The binder covers a patch of a META domain-containing protein from Phaeodactylibacter sp. where strands and loops lie beside a helix. The structures here are modeled, and every effect on binding is an estimate that no experiment has checked.

Target sequence: MKPIHFLSLTCLCLLSISSCKAPAGGPIEGTPWKLVYMNGDIPEELEITAVFQSGKVTGKGVCNRYFADYEIESGILKIGPVGATKMMCPENALLESQYFGVLSKAQSFSVNGKTLNMECEGAKLRFVKGEETKPASKPES

Starting binder, a 67-residue minibinder: MIIVKYSGGKNYVDVEYNGEEWQLLYDDDLIEAVKRRDKKAIRRLLRRFFPEVSEEDLKEIIIDLPQ

Here is the predicted structure of the unmutated complex.
């Protein structure tokens, strides 16, 4: 016979926080991103890109195209090992290698409008929305 | 047939098949599998990189390690 006041709790939804709608990875996915910062500004003439779609991030490191698996869970970003083509990259081989290594150590991200910030082990990356041609402008048949 | 190459000290494994060469970077599990000559692990890990690779190519893995 200890009717504590538990009823005041069950009244409702003290904590009916349905927060399952926010972080579906939507803001990062489908957008062509261009890297502008990796522990320093990236020269604008270099094109280092990333597109996240269907569980794969793909793009261009500087000279080589690359791909990796990714997973997103509650703002946590994990990028798997990078596979890349083997084109020569005479002036930028070190920068490209650094990008692939840093990218594979991704930890988290945030997207704010046109900017993607990514935290990696030992580095901070910032991308902006690419201004490349729209992929959807393929000729109709 | 897939040729897998690793040289000590590198952080990548080279993969060759169908006339194409790839570097698979920063995959410690793959590096260790190649160093151990563990073909089952190599096949499993390669499917993650190349999900559309044929089973015929995966059946024959050649491991090229310098002595």
């Amino acid at each position: 016979m200890k009717p504590i006041h538990f009823l005041s709790l069950t009244c409702l939804c003290l904590l009916s926080i349905s927060s399952c709608k926010a972080p579906a990875g939507g803001p990062i996915e489908g957008t062509p991103w261009k890297l502008v910062y990796m522990n320093g500004d990236i020269p604008e003439e270099l094109e280092i890109t990333a597109v996240f779609q269907s569980g794969k991030v793909t793009g261009k490191g500087v000279c080589n195209r690359y791909f990796a698996d990714y997973e997103i869970e509650s703002g946590i970003l994990k990028i798997g090992p990078v596979g890349a083509t083997k084109m020569m990259c005479p002036e930028n081989a070190l920068l490209e290698s650094q990008y692939f290594g840093v990218l594979s150590k991704a930890q988290s991200f945030s997207v704010n409008g046109k900017t993607l910030n990514m935290e990696c082990e030992g580095a901070k990356l910032r991308f902006v929305k690419g201004e490349e041609t729209k992929p959807a402008s393929k000729p109709e048949s | 047939m897939i040729i897998v190459k690793y040289s000590g000290g590198k952080n990548y494994v080279d993969v060759e098949y169908n006339g194409e060469e790839w570097q698979l970077l920063y995959d410690d599990d793959l590096i260790e599998a190649v160093k151990r000559r563990d073909k089952k692990a190599i096949r499993r890990l390669l499917r993650r990189f190349f999900p559309e690779v044929s089973e015929e190519d995966l059946k024959e893995i050649i491991i090229d390690l310098p002595q």

All replacements are in the binder. The model cannot place the starting design on the target with confidence, so its residues have no contacts to describe.

Q: Trial 1 makes Q23N/L24I/Y26F in the binder's third strand and F49P in its second helix. What happens?

A: Predicted binding is about the same, and the starting design stays. The variant does acquire a pose: N23 forms a backbone hydrogen bond with target A84 and lies against K86, while F26 rests on target F100 and G101. I24 and P49 only graze the surface. These contacts do not translate into a gain.

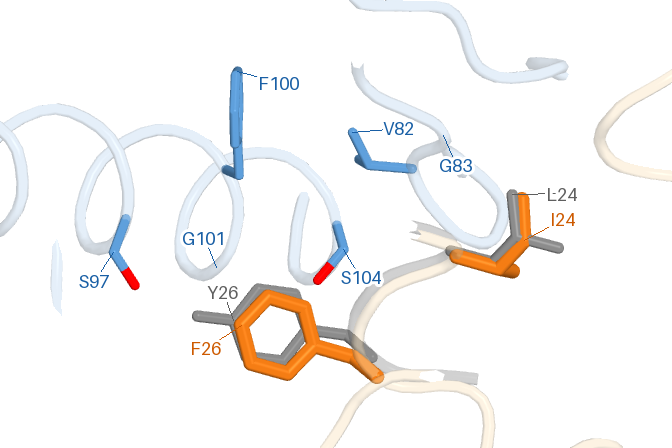
Y26F and L24I near target V82, G83, F100 and G101, with old side chains gray, new ones orange and target residues blue. Dashes in these pictures mark polar contacts in a single prediction; a bond that most other predictions lack is treated as absent in the text.

Q: Trial 2 applies Q23R/D27E/F49L/F50Y to the same strand and helix and the loops after them. How does it compare with the start?

A: The predicted effect is negative. With no reliable pose before or after, contacts cannot say why.

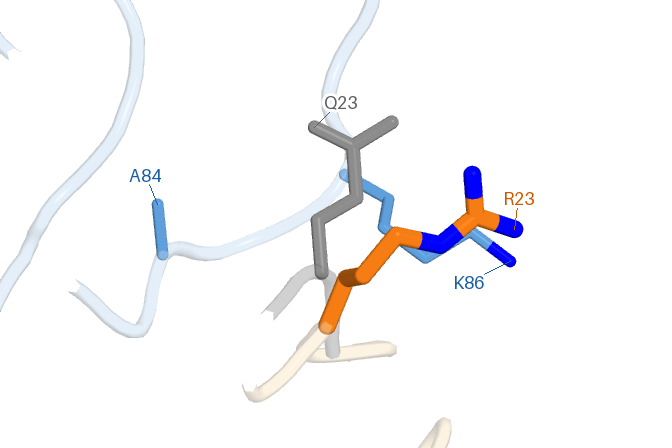
Q23R near target A84 and K86.

Q: Trial 3 makes only L25I, in the third strand. What does moving the side chain's branch toward the backbone do?

A: It is expected to hurt. Isoleucine generally suits strands, but this binder still finds no settled position.

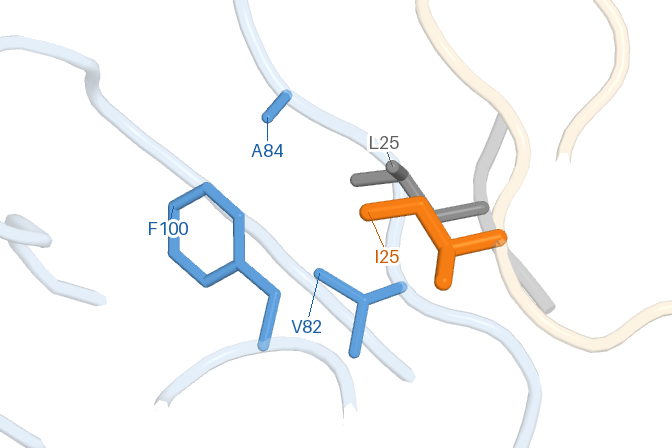
L25I near target V82, A84 and F100.

Q: Trial 4, K10F/L24A, makes a loop residue aromatic and shrinks a strand residue. How does it fare?

A: The variant is less likely to bind, by the model. It has no dependable pose to explain this, and the start remains the best design so far.

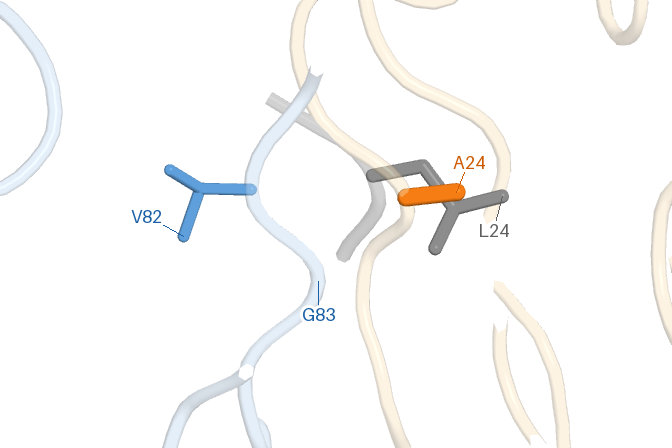
L24A near target V82 and G83.

Q: Trial 5, K10F/E16K/Q23Y/L24A, repeats that pair, reverses a charge in the second strand and puts a ring at position 23. What follows?

A: This design is predicted to bind far more tightly, and all four replacements carry forward. Y23 lies against target F67, A84 and T85. A24 makes a backbone hydrogen bond with target A84 and touches K86, while F10 meets target A93, L94 and S97. The unchanged Y26 bonds to the backbone of target V82, so the binder's strand appears to pair with the target's.

Comparison with trial 4 shows that E16K, Q23Y or both are needed for the gain. Since K16 has no lasting contact, the tyrosine ring against target F67 is the likelier contributor, though it is not tested alone.

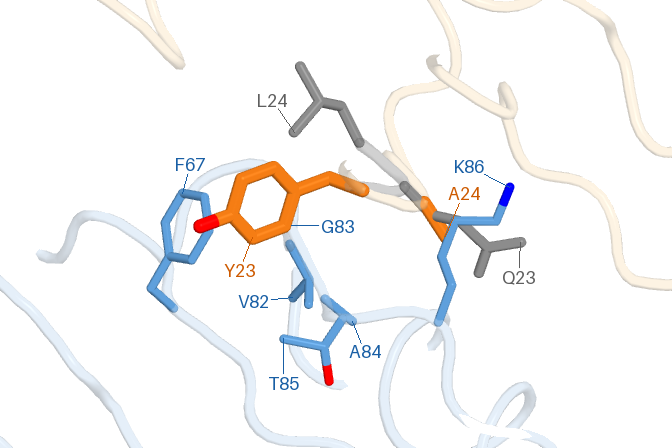
Q23Y and L24A beside target F67, A84, T85 and K86.

Q: Trial 6 is Y23R/A24E. Y23 lies on target F67, A84 and T85, and A24 meets A84 and K86. How do charged side chains do here?

A: They are predicted to diminish binding greatly, and the pose is no longer reliable. A glutamate might seem suited to target K86, but losing the ring or crowding the paired strands may outweigh any attraction.

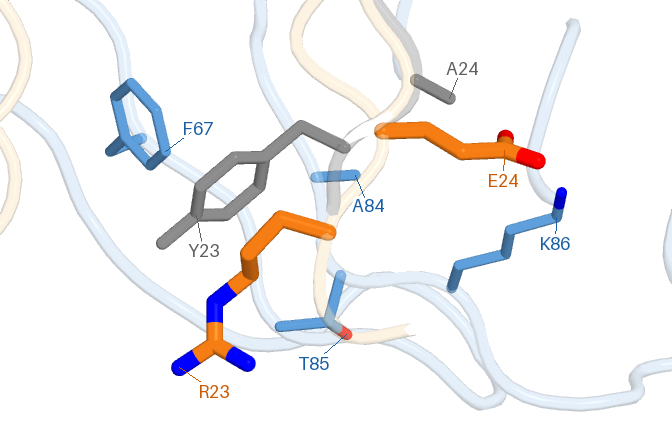
A24E and Y23R beside target F67, A84, T85 and K86.

Q: Trial 7 makes A24V/Y26F/D27H/F49L. Besides the A24 contacts, Y26 touches target V82, S97 and F100, D27 touches P81, and F49 covers F67 and P81. What is the effect?

A: The predicted effect is strongly negative, leaving no trustworthy pose. Even modest changes may add up when all fall on contact residues, and none can be singled out.

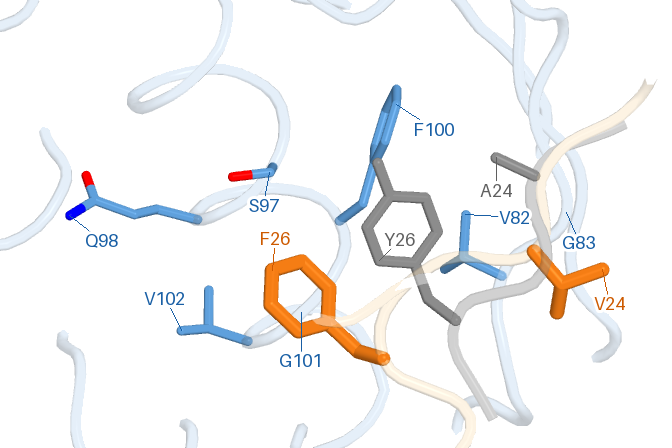
Y26F and A24V, laid onto the earlier design's pose, near target V82, G83, S97 and F100.

Q: Trial 8 is E21Y/Y23F/Y26F/R48L. E21 forms a salt bridge with target K86, the tyrosines sit against F67 and F100, and R48 brushes P81. What does a less polar face do?

A: It is much less likely to bind, by the model, which can no longer place it. Both rings survive, so rings alone are not enough. The lost salt bridge, hydroxyls or arginine could each matter.

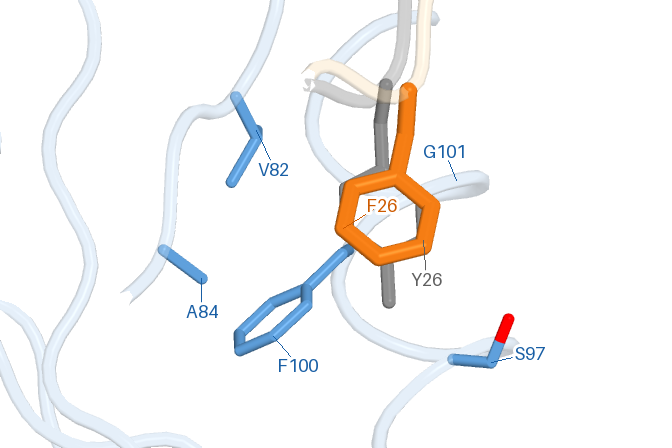
Y26F near target V82, S97, F100 and G101.

Q: Trial 9 makes L25I/L46A. L25 grazes target V82 and G83, and L46, in the second helix, has no lasting target contact. What results?

A: The pair is predicted to boost binding and joins the best design so far. I25 still touches only lightly, now also at target P81, and A46 makes no steady contact. Elsewhere, N11 gains a hydrogen bond to the backbone of target S97 and Y26 reaches G101, while F10 leaves A93 and S97 and E21 stops packing against K86. The binder may be seating itself a little differently. L25I alone was unfavorable in trial 3, so its partner or the new background probably matters.

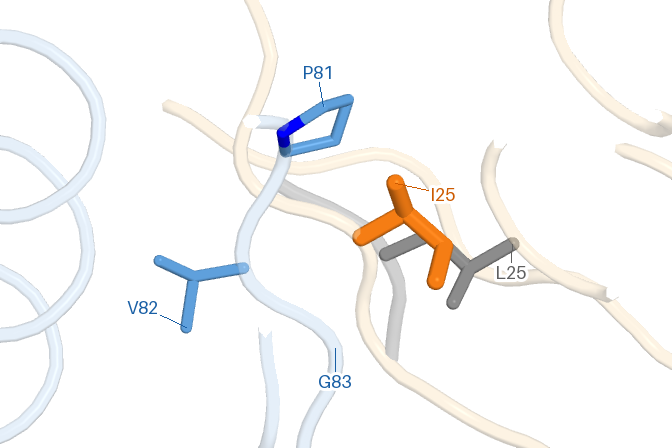
L25I beside target P81, V82 and G83.

Q: Trial 10 is N11H/Y23H/Y26A/F49N. N11 bonds to target S97, Y23 touches F67 and T85, Y26 spans V82, S97, F100 and G101, and F49 meets P81. How does the design respond?

A: It is predicted to bind far more weakly and loses its defined pose. Three aromatic side chains become smaller or more polar at once, which plausibly strips away much of the nonpolar packing.

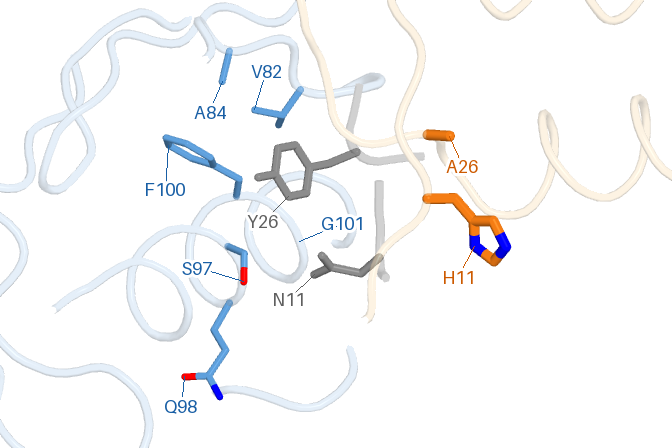
Y26A and N11H, laid onto the earlier design's pose, near target V82, S97, F100 and G101.

Q: Trial 11 makes L58E in the third helix, where the leucine has no steady contact with the target. What does a charge do there?

A: It is expected to help, and it is kept. E58 also stays off the target, but F49 now packs against target F67, V82 and G83. The benefit is presumably indirect, perhaps through a shift in the binder's helices.

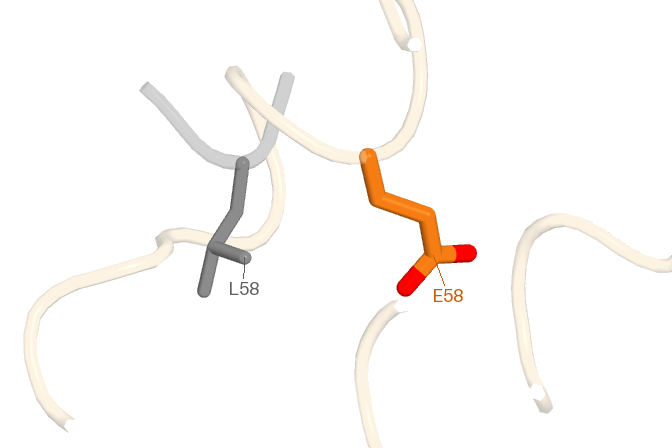
L58E, with the old binder laid onto the new pose and no target residue close enough to draw.

Q: Trial 12 makes I2L/K40R/R47K/P66N, in the first strand, second helix and fourth strand. None of the old residues holds a target contact. What happens?

A: The predicted effect is positive, and all four enter the best design so far. The new residues are likewise off the interface, so contacts do not explain the gain.

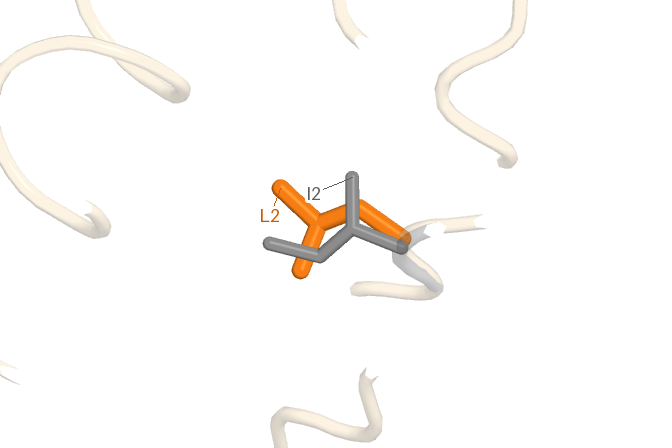
I2L, with no target residue close enough to draw.

Q: Trial 13, Y12R/D27Y, changes two loop residues. Y12 skims target K86, and D27 rests on P81. What is the outcome?

A: Predicted binding hardly moves, and neither replacement is kept. Y27 still rests on target P81, while R12 brings a positive charge close to K86. F10 regains target A93 and S97 as N11 loses its hydrogen bond, so gains and losses may cancel.

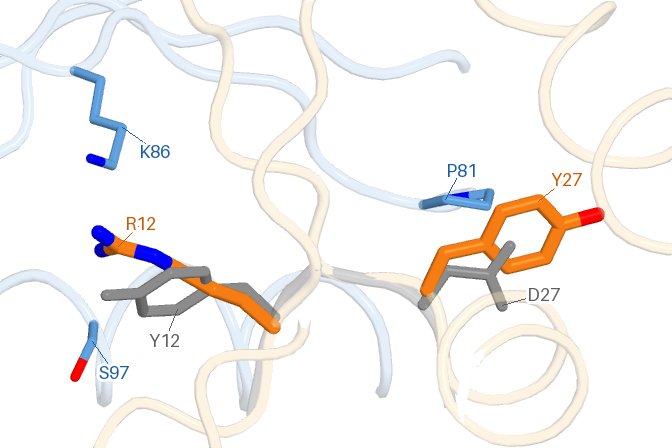
D27Y and Y12R near target P81, K86 and S97.

Q: Trial 14 is D14N/A24N. D14, in the second strand, forms a salt bridge with target K86, and A24 touches K86 and bonds to A84. How do two asparagines compare?

A: The variant is predicted to bind more weakly. N24 preserves the alanine's contacts, and N14 still touches target K86, but the salt bridge is gone. The missing charge is the likeliest cause, although the pair is tested together.

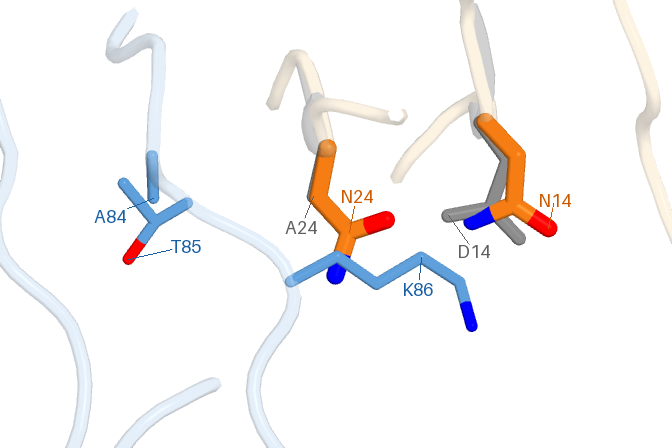
A24N and D14N beside target A84, T85 and K86.

Q: Trial 15 makes D14V/Y23R/I25R/P51S. D14 pairs with target K86, Y23 lies on F67, I25 brushes V82, and the loop residue P51 has no steady contact. What follows?

A: This set is expected to hurt badly, and no convincing pose remains. It removes both a salt bridge and a packed ring, and adds positive charge that target K86 may repel.

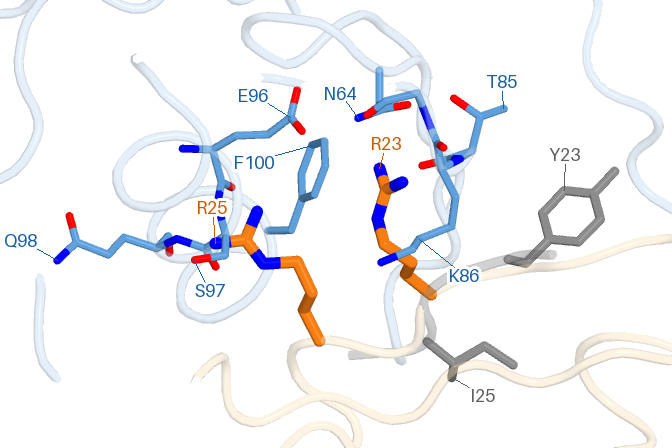
Y23R and I25R, laid onto the earlier design's pose, near target T85, K86, E96 and F100.

Q: Trial 16, Y12F, removes the hydroxyl from a residue that skims target K86. What changes?

A: Predicted binding is essentially unchanged, so Y12 stays. F12 touches target K86 just as lightly, suggesting that the hydroxyl contributes little.

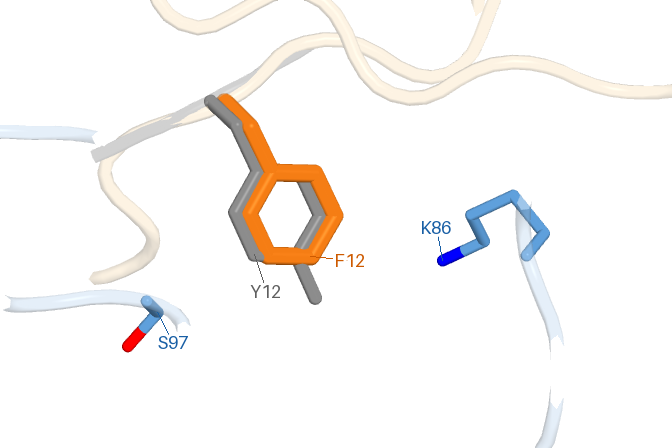
Y12F near target K86 and S97.

The overall best is the design from trial 12, which also carries the replacements of trials 5, 9 and 11. It has a confidently modeled interface and is far more likely to bind than the start, by the model.

Final binder: MLIVKYSGGFNYVDVKYNGEEWYAIYDDDLIEAVKRRDKRAIRRLAKRFFPEVSEEDEKEIIIDLNQ

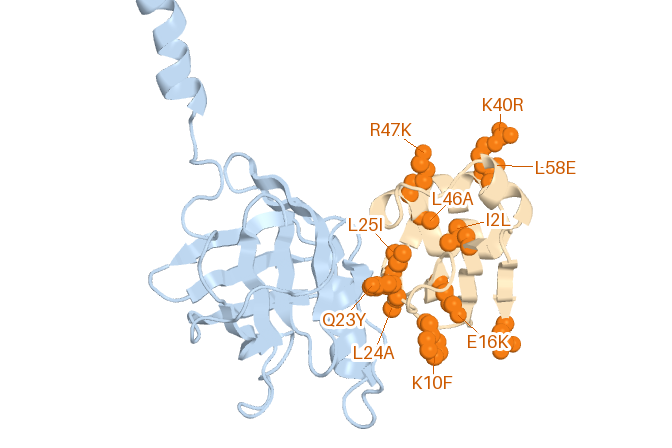
The final complex, with the target pale blue, the binder pale orange and side chains that differ from the start as orange spheres.

For this target, the predictions favor a binder strand that pairs with the backbone of target V82 and A84, through binder positions 26 and 24. Alanine serves at 24, although asparagine can make the same contacts. Aromatic side chains cover the nonpolar surface: binder Y23 on target F67, Y26 on V82, S97 and F100, and F49 on F67 and P81 through G83.

Around this core, the model favors acidic partners for the target's lysines, with binder D14 at K86 and D28 at K105. Binder W22 also packs against target K86, N11 bonds to the backbone of S97, and D27 and R48 rest on P81. Positions 12 and 27 appear tolerant, and residues away from the interface can still improve the prediction.

The predictions argue against neutralizing D14, placing charges at binder positions 23 to 25, or altering several aromatic contacts at once. These warnings come from combined replacements, so they apply more firmly to the groups than to any single residue.